User: A single arginine stands out in this largely hydrophobic site on an ArsR/SmtB family transcription factor from Mycobacteriales.

The target is: MDTPRSSVFDALADPTRREILLVLSVGELSVGDIADHISGLGRTTISSHLRILRMAGLVKERREGRYRRYSVDPAPALQLVEFMTHVYKDSLQELTAAAVPAEADREAGSQAV

The starting minibinder, 75 residues long, is: MSKKEKKELKLFLKILEAASKIIKRYLKGGESSEKDRKILKKLIKLLREAEEEDDELLDFARSIVTAVAIILNSQ

Computed backbone of the complex, before any changes:
């Protein structure tokens, strides 16, 4: 199955970049702070990933004295989810129709995920 | 598509459906809710069960779950 690719999707396709984003989602952090949360990654590697995330628009950089601080911009992530929902609209409708429910007929709560 | 690929597509589409519902609530001016955070935790667990990392649809699913998490955490 072919899906469209975007710079946001490519930036999110790396497990290290996903972990960095999750760490950043709770607040503005320096590279050192991020490194403290993710064992086994050096500051140079984190800085390279942050550059990719910033070019994709997922992260903003703010200079504060000699430090650089990073925060998440959720707007491109929101656009990605909306885009993927649109691309798969027909498949999602088929899934919902097929999931009409032998299972839910037995228990109304079996779909409570 | 193989049987494996059909199962992975179904999982991806369920994840995308869940993400869409969470995002619709967020866009209607909603805060993240305890229900939406529970849904996110379940999605993470489902993706952990599919530990094989060689699959483009599973990578899409992981990207979608990350996107939802950063949206919900960024209020």
């Amino acid at each position: 199955m072919d899906t469209p690719r975007s710079s946001v999707f490519d930036a999110l396709a790396d497990p290290t970049r996903r972990e960095i984003l999750l760490v950043l989602s709770v607040g503005e952090l320096s590279v050192g702070d991020i490194a403290d949360h993710i064992s086994g990654l050096g500051r140079t590697t984190i800085s390279s990933h942050l550059r990719i995330l910033r070019m994709a628009g997922l992260v903003k950089e703010r200079r504060e004295g000699r430090y650089r601080r990073y925060s998440v911009d959720p707007a491109p992530a929101l656009q990605l989810v909306e885009f993927m929902t649109h691309v798969y609209k027909d498949s999602l409708q088929e899934l919902t129709a097929a999931a009409v429910p032998a299972e839910a007929d037995r228990e109304a709560g079996s779909q409570a995920v | 598509m193989s049987k494996k690929e059909k199962k992975e597509l179904k999982l991806f589409l369920k994840i995308l459906e869940a993400a869409s519902k969470i995002i619709k609530r967020y866009l209607k001016g909603g805060e993240s809710s305890e229900k939406d955070r529970k849904i996110l935790k379940k999605l993470i667990k489902l993706l952990r069960e599919a530990e094989e990392e060689d699959d483009e649809l599973l990578d899409f699913a992981r990207s979608i779950v990350t996107a939802v998490a950063i949206i919900l955490n960024s209020q």

How do they meet?

Model: The binder's first and third helices lie against a mostly helical surface, with that arginine, the target's Arg18, beside the third. All structures and outcomes here are computed, not measured. Each trial is compared with the incumbent, the best design so far.

User: What happens with L9W and R62N?

Model: The binder's Leu9, in helix 1, has no stable contact, while Arg62, in helix 3, lies against the target's like-charged Arg18. The pair is predicted to impair binding severely. No reliable pose emerges, so neither mutation can be singled out.

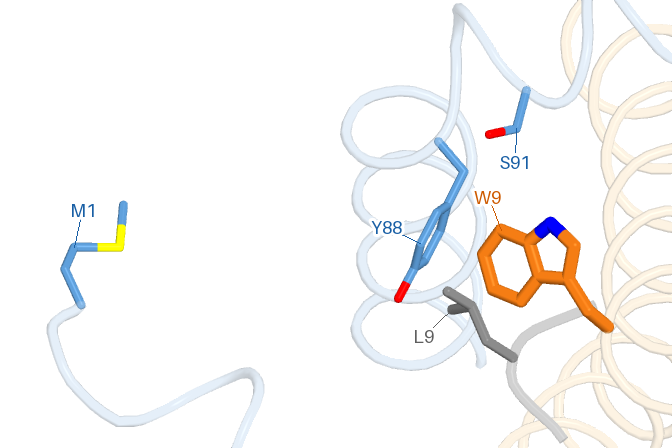
L9W near the target's Met1, Tyr88 and Ser91, with the old side chain gray, the new one orange and target residues blue. Each close-up shows one of several predicted models, with close polar atoms joined by dashes; the text counts only contacts that most of the models share.

User: And S74Y?

Model: Ser74, in helix 3, touches the target's Pro74. Tyrosine is predicted to diminish binding sharply, leaving the pose uncertain. There may be too little room for a ring.

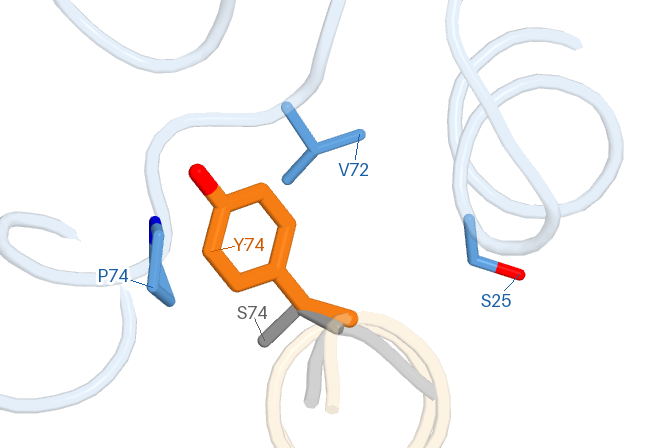
S74Y with the target's Ser25, Val72 and Pro74.

User: What about F60E with T66V, both in helix 3?

Model: Phe60 contacts the target's Phe9 and Met84, and Thr66 sits among its Leu12, Arg18, Leu21 and Leu22. Together the mutations are predicted to improve binding greatly, giving a new incumbent. Val66 keeps the same neighbors, while Glu60 retains only Phe9. The binder's Asp59 gains a salt bridge to Arg18, and its Lys14 leaves the target's Leu95. Replacing threonine's hydroxyl with a methyl plausibly suits the leucine-rich pocket, though neither mutation is tested alone.

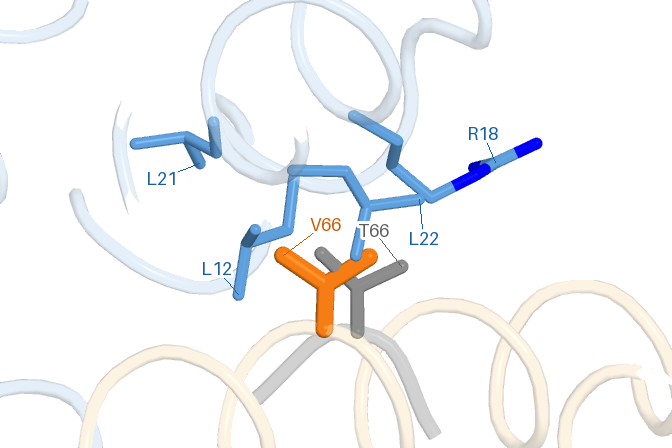
T66V among the target's Leu12, Arg18, Leu21 and Leu22.

User: How do S20Y and S32D fare?

Model: Ser20, in helix 1, grazes the target's Val81 and Thr85; Ser32, in a loop, has no lasting contact. A large loss of binding is predicted. Tyr20 rests on Thr85 and Asp32 finds no partner, which leaves the loss unexplained.

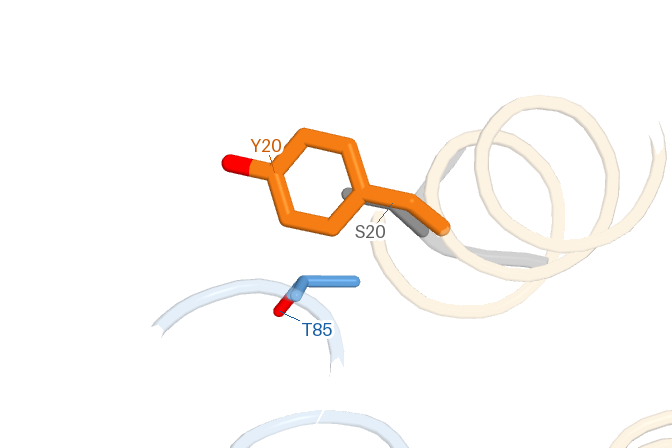
S20Y beside the target's Thr85.

User: What does L13Q do?

Model: Leu13, in helix 1, lies against the target's Tyr88, Ser91 and Leu92. Glutamine is predicted to impair binding. It keeps only Leu92, and the binder's Phe12 loses the target's Met84. A polar amide probably covers this patch less well in this setting.

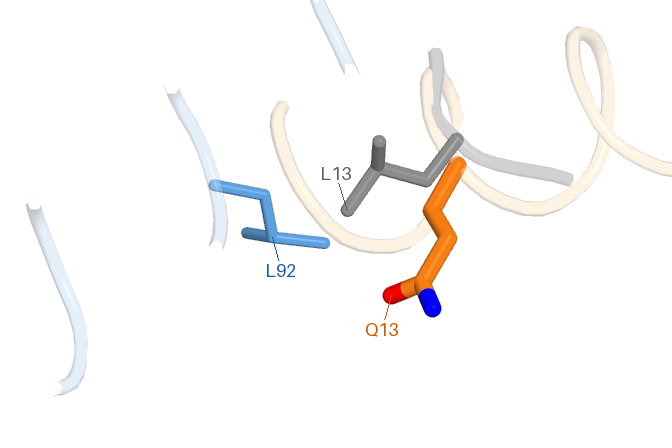
L13Q by the target's Leu92, with the old binder laid onto the new pose.

User: And D59N with V66F?

Model: In helix 3, Asp59 pairs with the target's Arg18, and Val66 occupies the leucine pocket. These mutations are predicted to diminish binding heavily, with no dependable pose. The lost charge, a crowded pocket or both could be responsible.

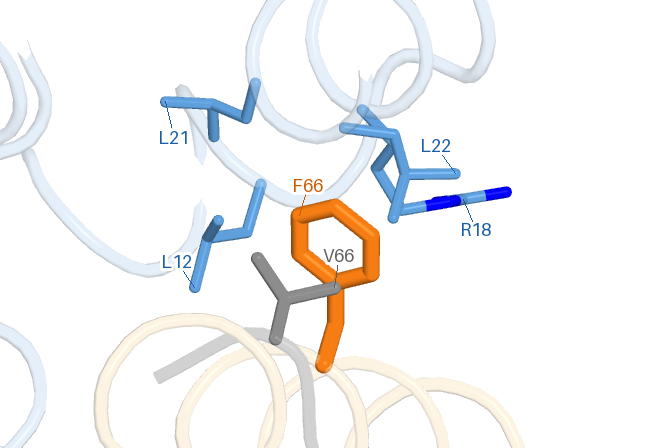
V66F with the target's Leu12, Arg18, Leu21 and Leu22.

User: What about A19Y and I23N in helix 1?

Model: Ala19 brushes the target's Val81, and Ile23 contacts its Leu78 and Val81. Binding is predicted to be greatly impaired, and the pose is unresolved. Either a bulky ring or a polar amide might sit badly against these hydrophobic residues.

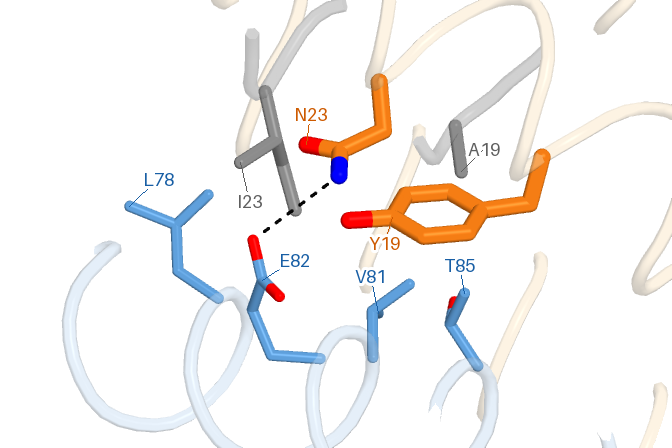
A19Y and I23N near the target's Leu78, Val81, Glu82 and Thr85.

User: How does D59Y compare?

Model: It replaces the aspartate bridging to the target's Arg18 and is predicted to diminish binding steeply. Tyr59 touches the target's Ala13 and hydrogen-bonds to the backbone of its Phe9. However, the salt bridge disappears, as do hydrogen bonds from the binder's Ser63 and Asn73 to the target's Leu12 backbone and Ser25, respectively. The ring may unsettle helix 3.

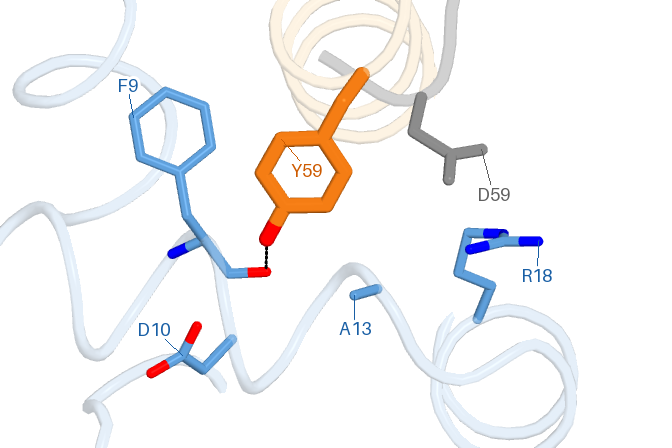
D59Y with the target's Phe9, Asp10, Ala13 and Arg18.

User: And S63A with I70F?

Model: Both are in helix 3. Ser63 touches the target's Leu12 and bonds to its backbone; Ile70 nestles among the target's Leu21, Val72, Pro74 and Ala77. The combination is predicted to impair binding drastically, and no trustworthy pose results. Phenylalanine may overfill that pocket, but its effect is not isolated.

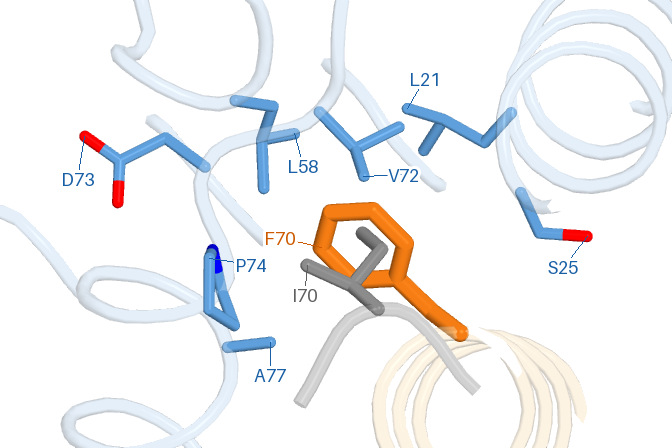
I70F near the target's Leu21, Val72, Pro74 and Ala77.

User: What happens with S63M?

Model: It replaces the same serine, bonded to the target's Leu12, and is predicted to boost binding, so it joins the incumbent. Met63 gives up the hydrogen bond but lies across the target's Leu12 and Ala13, while the binder's Val66 loses Leu12. Flexible hydrophobic coverage seems worth more here than that bond.

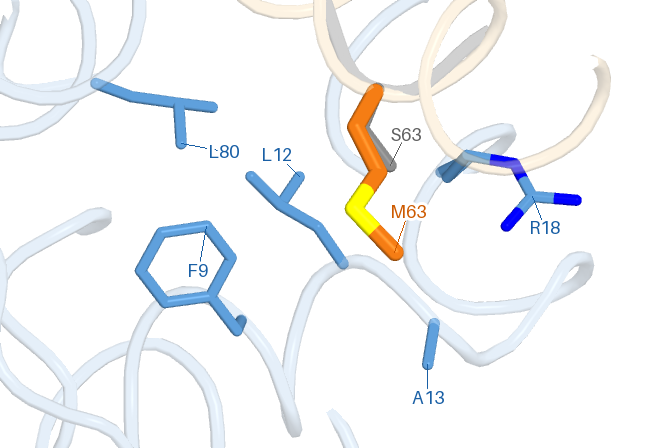
S63M with the target's Phe9, Leu12, Ala13, Arg18 and Leu80.

User: What about I23A and R62Q?

Model: Ile23 contacts the target's Leu78 and Val81, and Arg62 faces its Arg18. The pair is predicted to improve binding and is carried forward. Ala23 keeps Val81, and Gln62 touches Arg18 without charge repulsion. The binder's Ala19, Tyr26 and Val66 now engage the target's Val81, Pro74 and Leu12, respectively. Relieved repulsion or a closer fit of helix 1 could explain it; the trial cannot separate them.

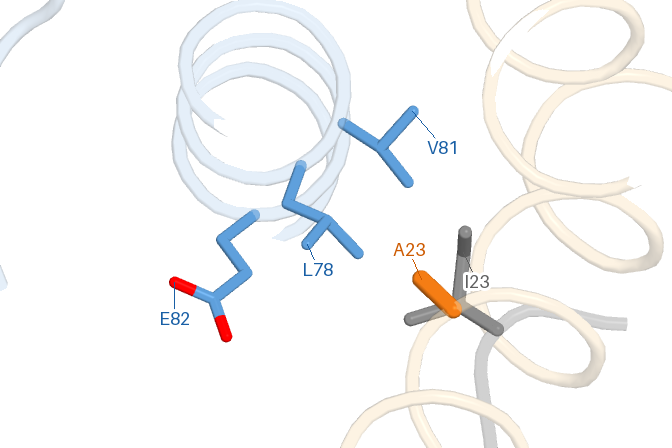
I23A beside the target's Leu78, Val81 and Glu82.

User: And D55K with I64V?

Model: Asp55, in a loop, has no regular partner, and Ile64, in helix 3, touches the target's Met84. Predicted binding is essentially unchanged, so the incumbent stands. Lys55 also finds no partner, and Val64 still reaches Met84, suggesting that a smaller hydrophobic residue suffices.

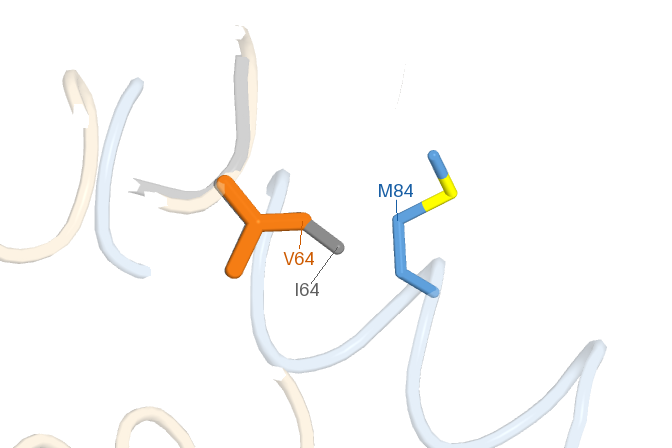
I64V against the target's Met84.

User: How do F12I and L13Q fare together?

Model: In helix 1, Phe12 contacts the target's Met84 and Tyr88, and Leu13 its Tyr88, Ser91, Leu92 and Leu95. Predicted binding holds level, and neither mutation is kept. Ile12 retains Tyr88 and Gln13 retains Leu92. The binder's Leu16 and Ala23 lose Leu92 and Val81, respectively, but its Lys6 reaches Leu95, and its Leu9 reaches Tyr88 and Ser91. That repacking may offset the cost L13Q showed earlier.

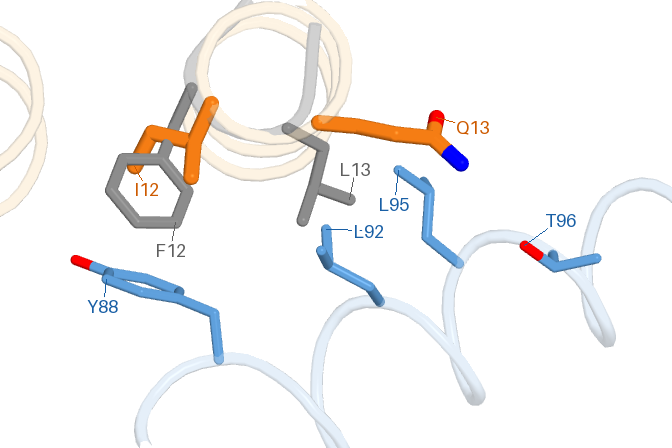
L13Q and F12I near the target's Tyr88, Leu92, Leu95 and Thr96, with the old binder laid onto the new pose.

User: What about S20Y with K24M?

Model: Ser20 skims the target's Val81 and Thr85, while Lys24, also in helix 1, has no stable contact. Predicted binding hardly moves, and the incumbent stays. Tyr20 meets Thr85, and Met24 just grazes the target's Glu82. Tyrosine is tolerated here, so its earlier loss may reflect S32D or the different background.

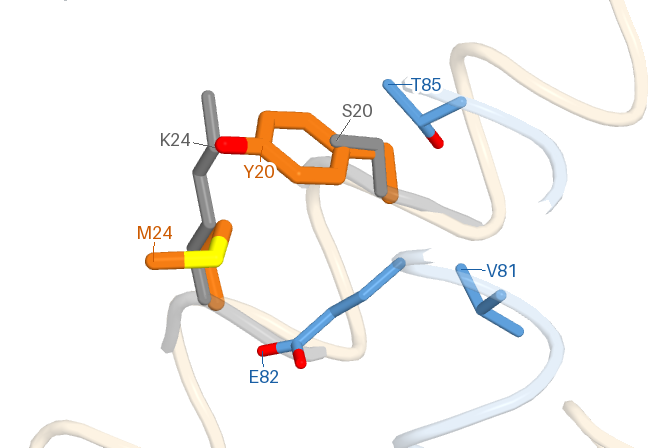
S20Y and K24M with the target's Val81, Glu82 and Thr85.

User: And S20Y with L27K?

Model: Ser20 makes the same light contacts, and Leu27, further along helix 1, touches the target's Leu78. The prediction is about even, so the incumbent remains. Tyr20 again meets the target's Thr85. Lys27 keeps Leu78 and forms a salt bridge with the target's Glu82, while the binder's Val66 loses Leu12. The bridge may gain little over hydration.

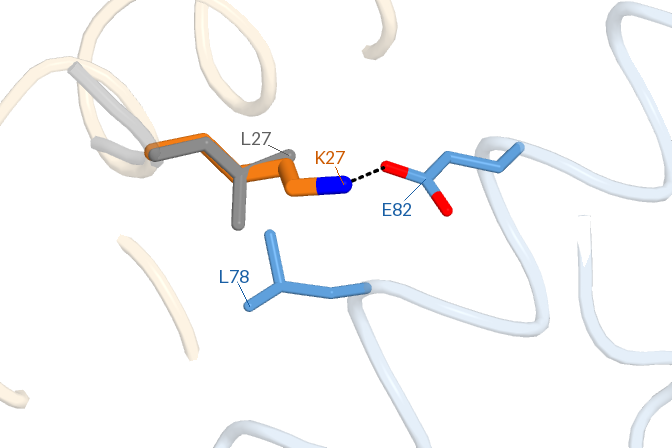
L27K with the target's Leu78 and Glu82.

User: What do A23M and E60L do?

Model: Ala23 touches the target's Val81; Glu60 now lies against its Met84 and hydrogen-bonds to its Tyr88. No real change in binding is predicted, and the incumbent holds. Met23 spreads across the target's Leu78, Val81 and Glu82. Leu60 keeps Met84 but lacks the hydrogen bond, and the binder's Val66 loses Leu12. Gains and losses may cancel.

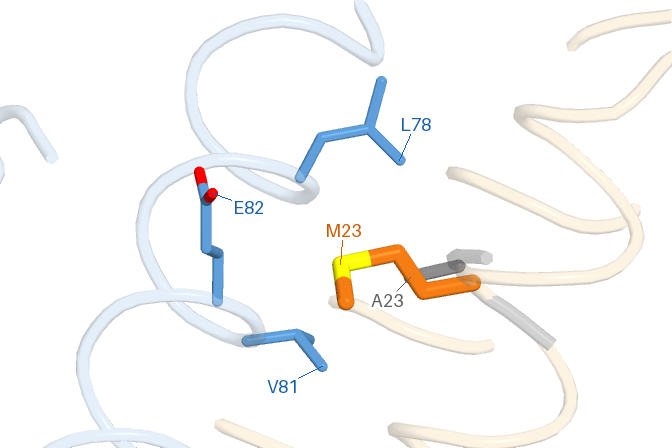
A23M beside the target's Leu78, Val81 and Glu82.

User: Which design is best overall?

Model: The one carrying I23A, F60E, R62Q, S63M and T66V. It is predicted to bind far better than the start, with a confidently modelled interface.

Its sequence is: MSKKEKKELKLFLKILEAASKIAKRYLKGGESSEKDRKILKKLIKLLREAEEEDDELLDEAQMIVVAVAIILNSQ

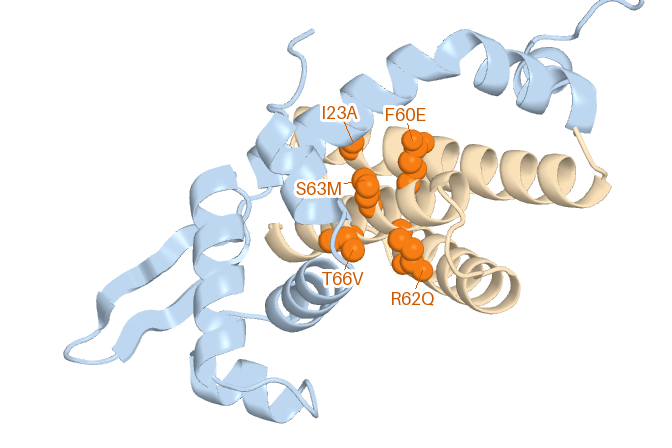
The final complex, with the target pale blue, the binder pale orange and side chains that differ from the start as orange spheres.

User: What does this target want from a binder?

Model: The predictions favor hydrophobic coverage of the right size. On binder helix 3, that means flexible Met63 over the target's Leu12 and Ala13, compact Val66 in the leucine pocket, Ile70 between Leu21 and Ala77, and a small residue at 74. Beside the target's Arg18, they favor neutral Gln62 and keeping Asp59, although its salt bridge is absent from the final model.

On binder helix 1, Phe12, Leu13 and Leu16 cover the target's helix around Met84, Tyr88 and Leu92, while Ala19 and Ala23 fit against its Val81. Binder positions 20, 23, 24, 27, 60 and 64 allow some variety, depending on accompanying mutations.

The predictions argue against tyrosine at binder positions 59 and 74. They also suggest caution with large rings at 9, 19, 66 and 70, though each appears only alongside another mutation.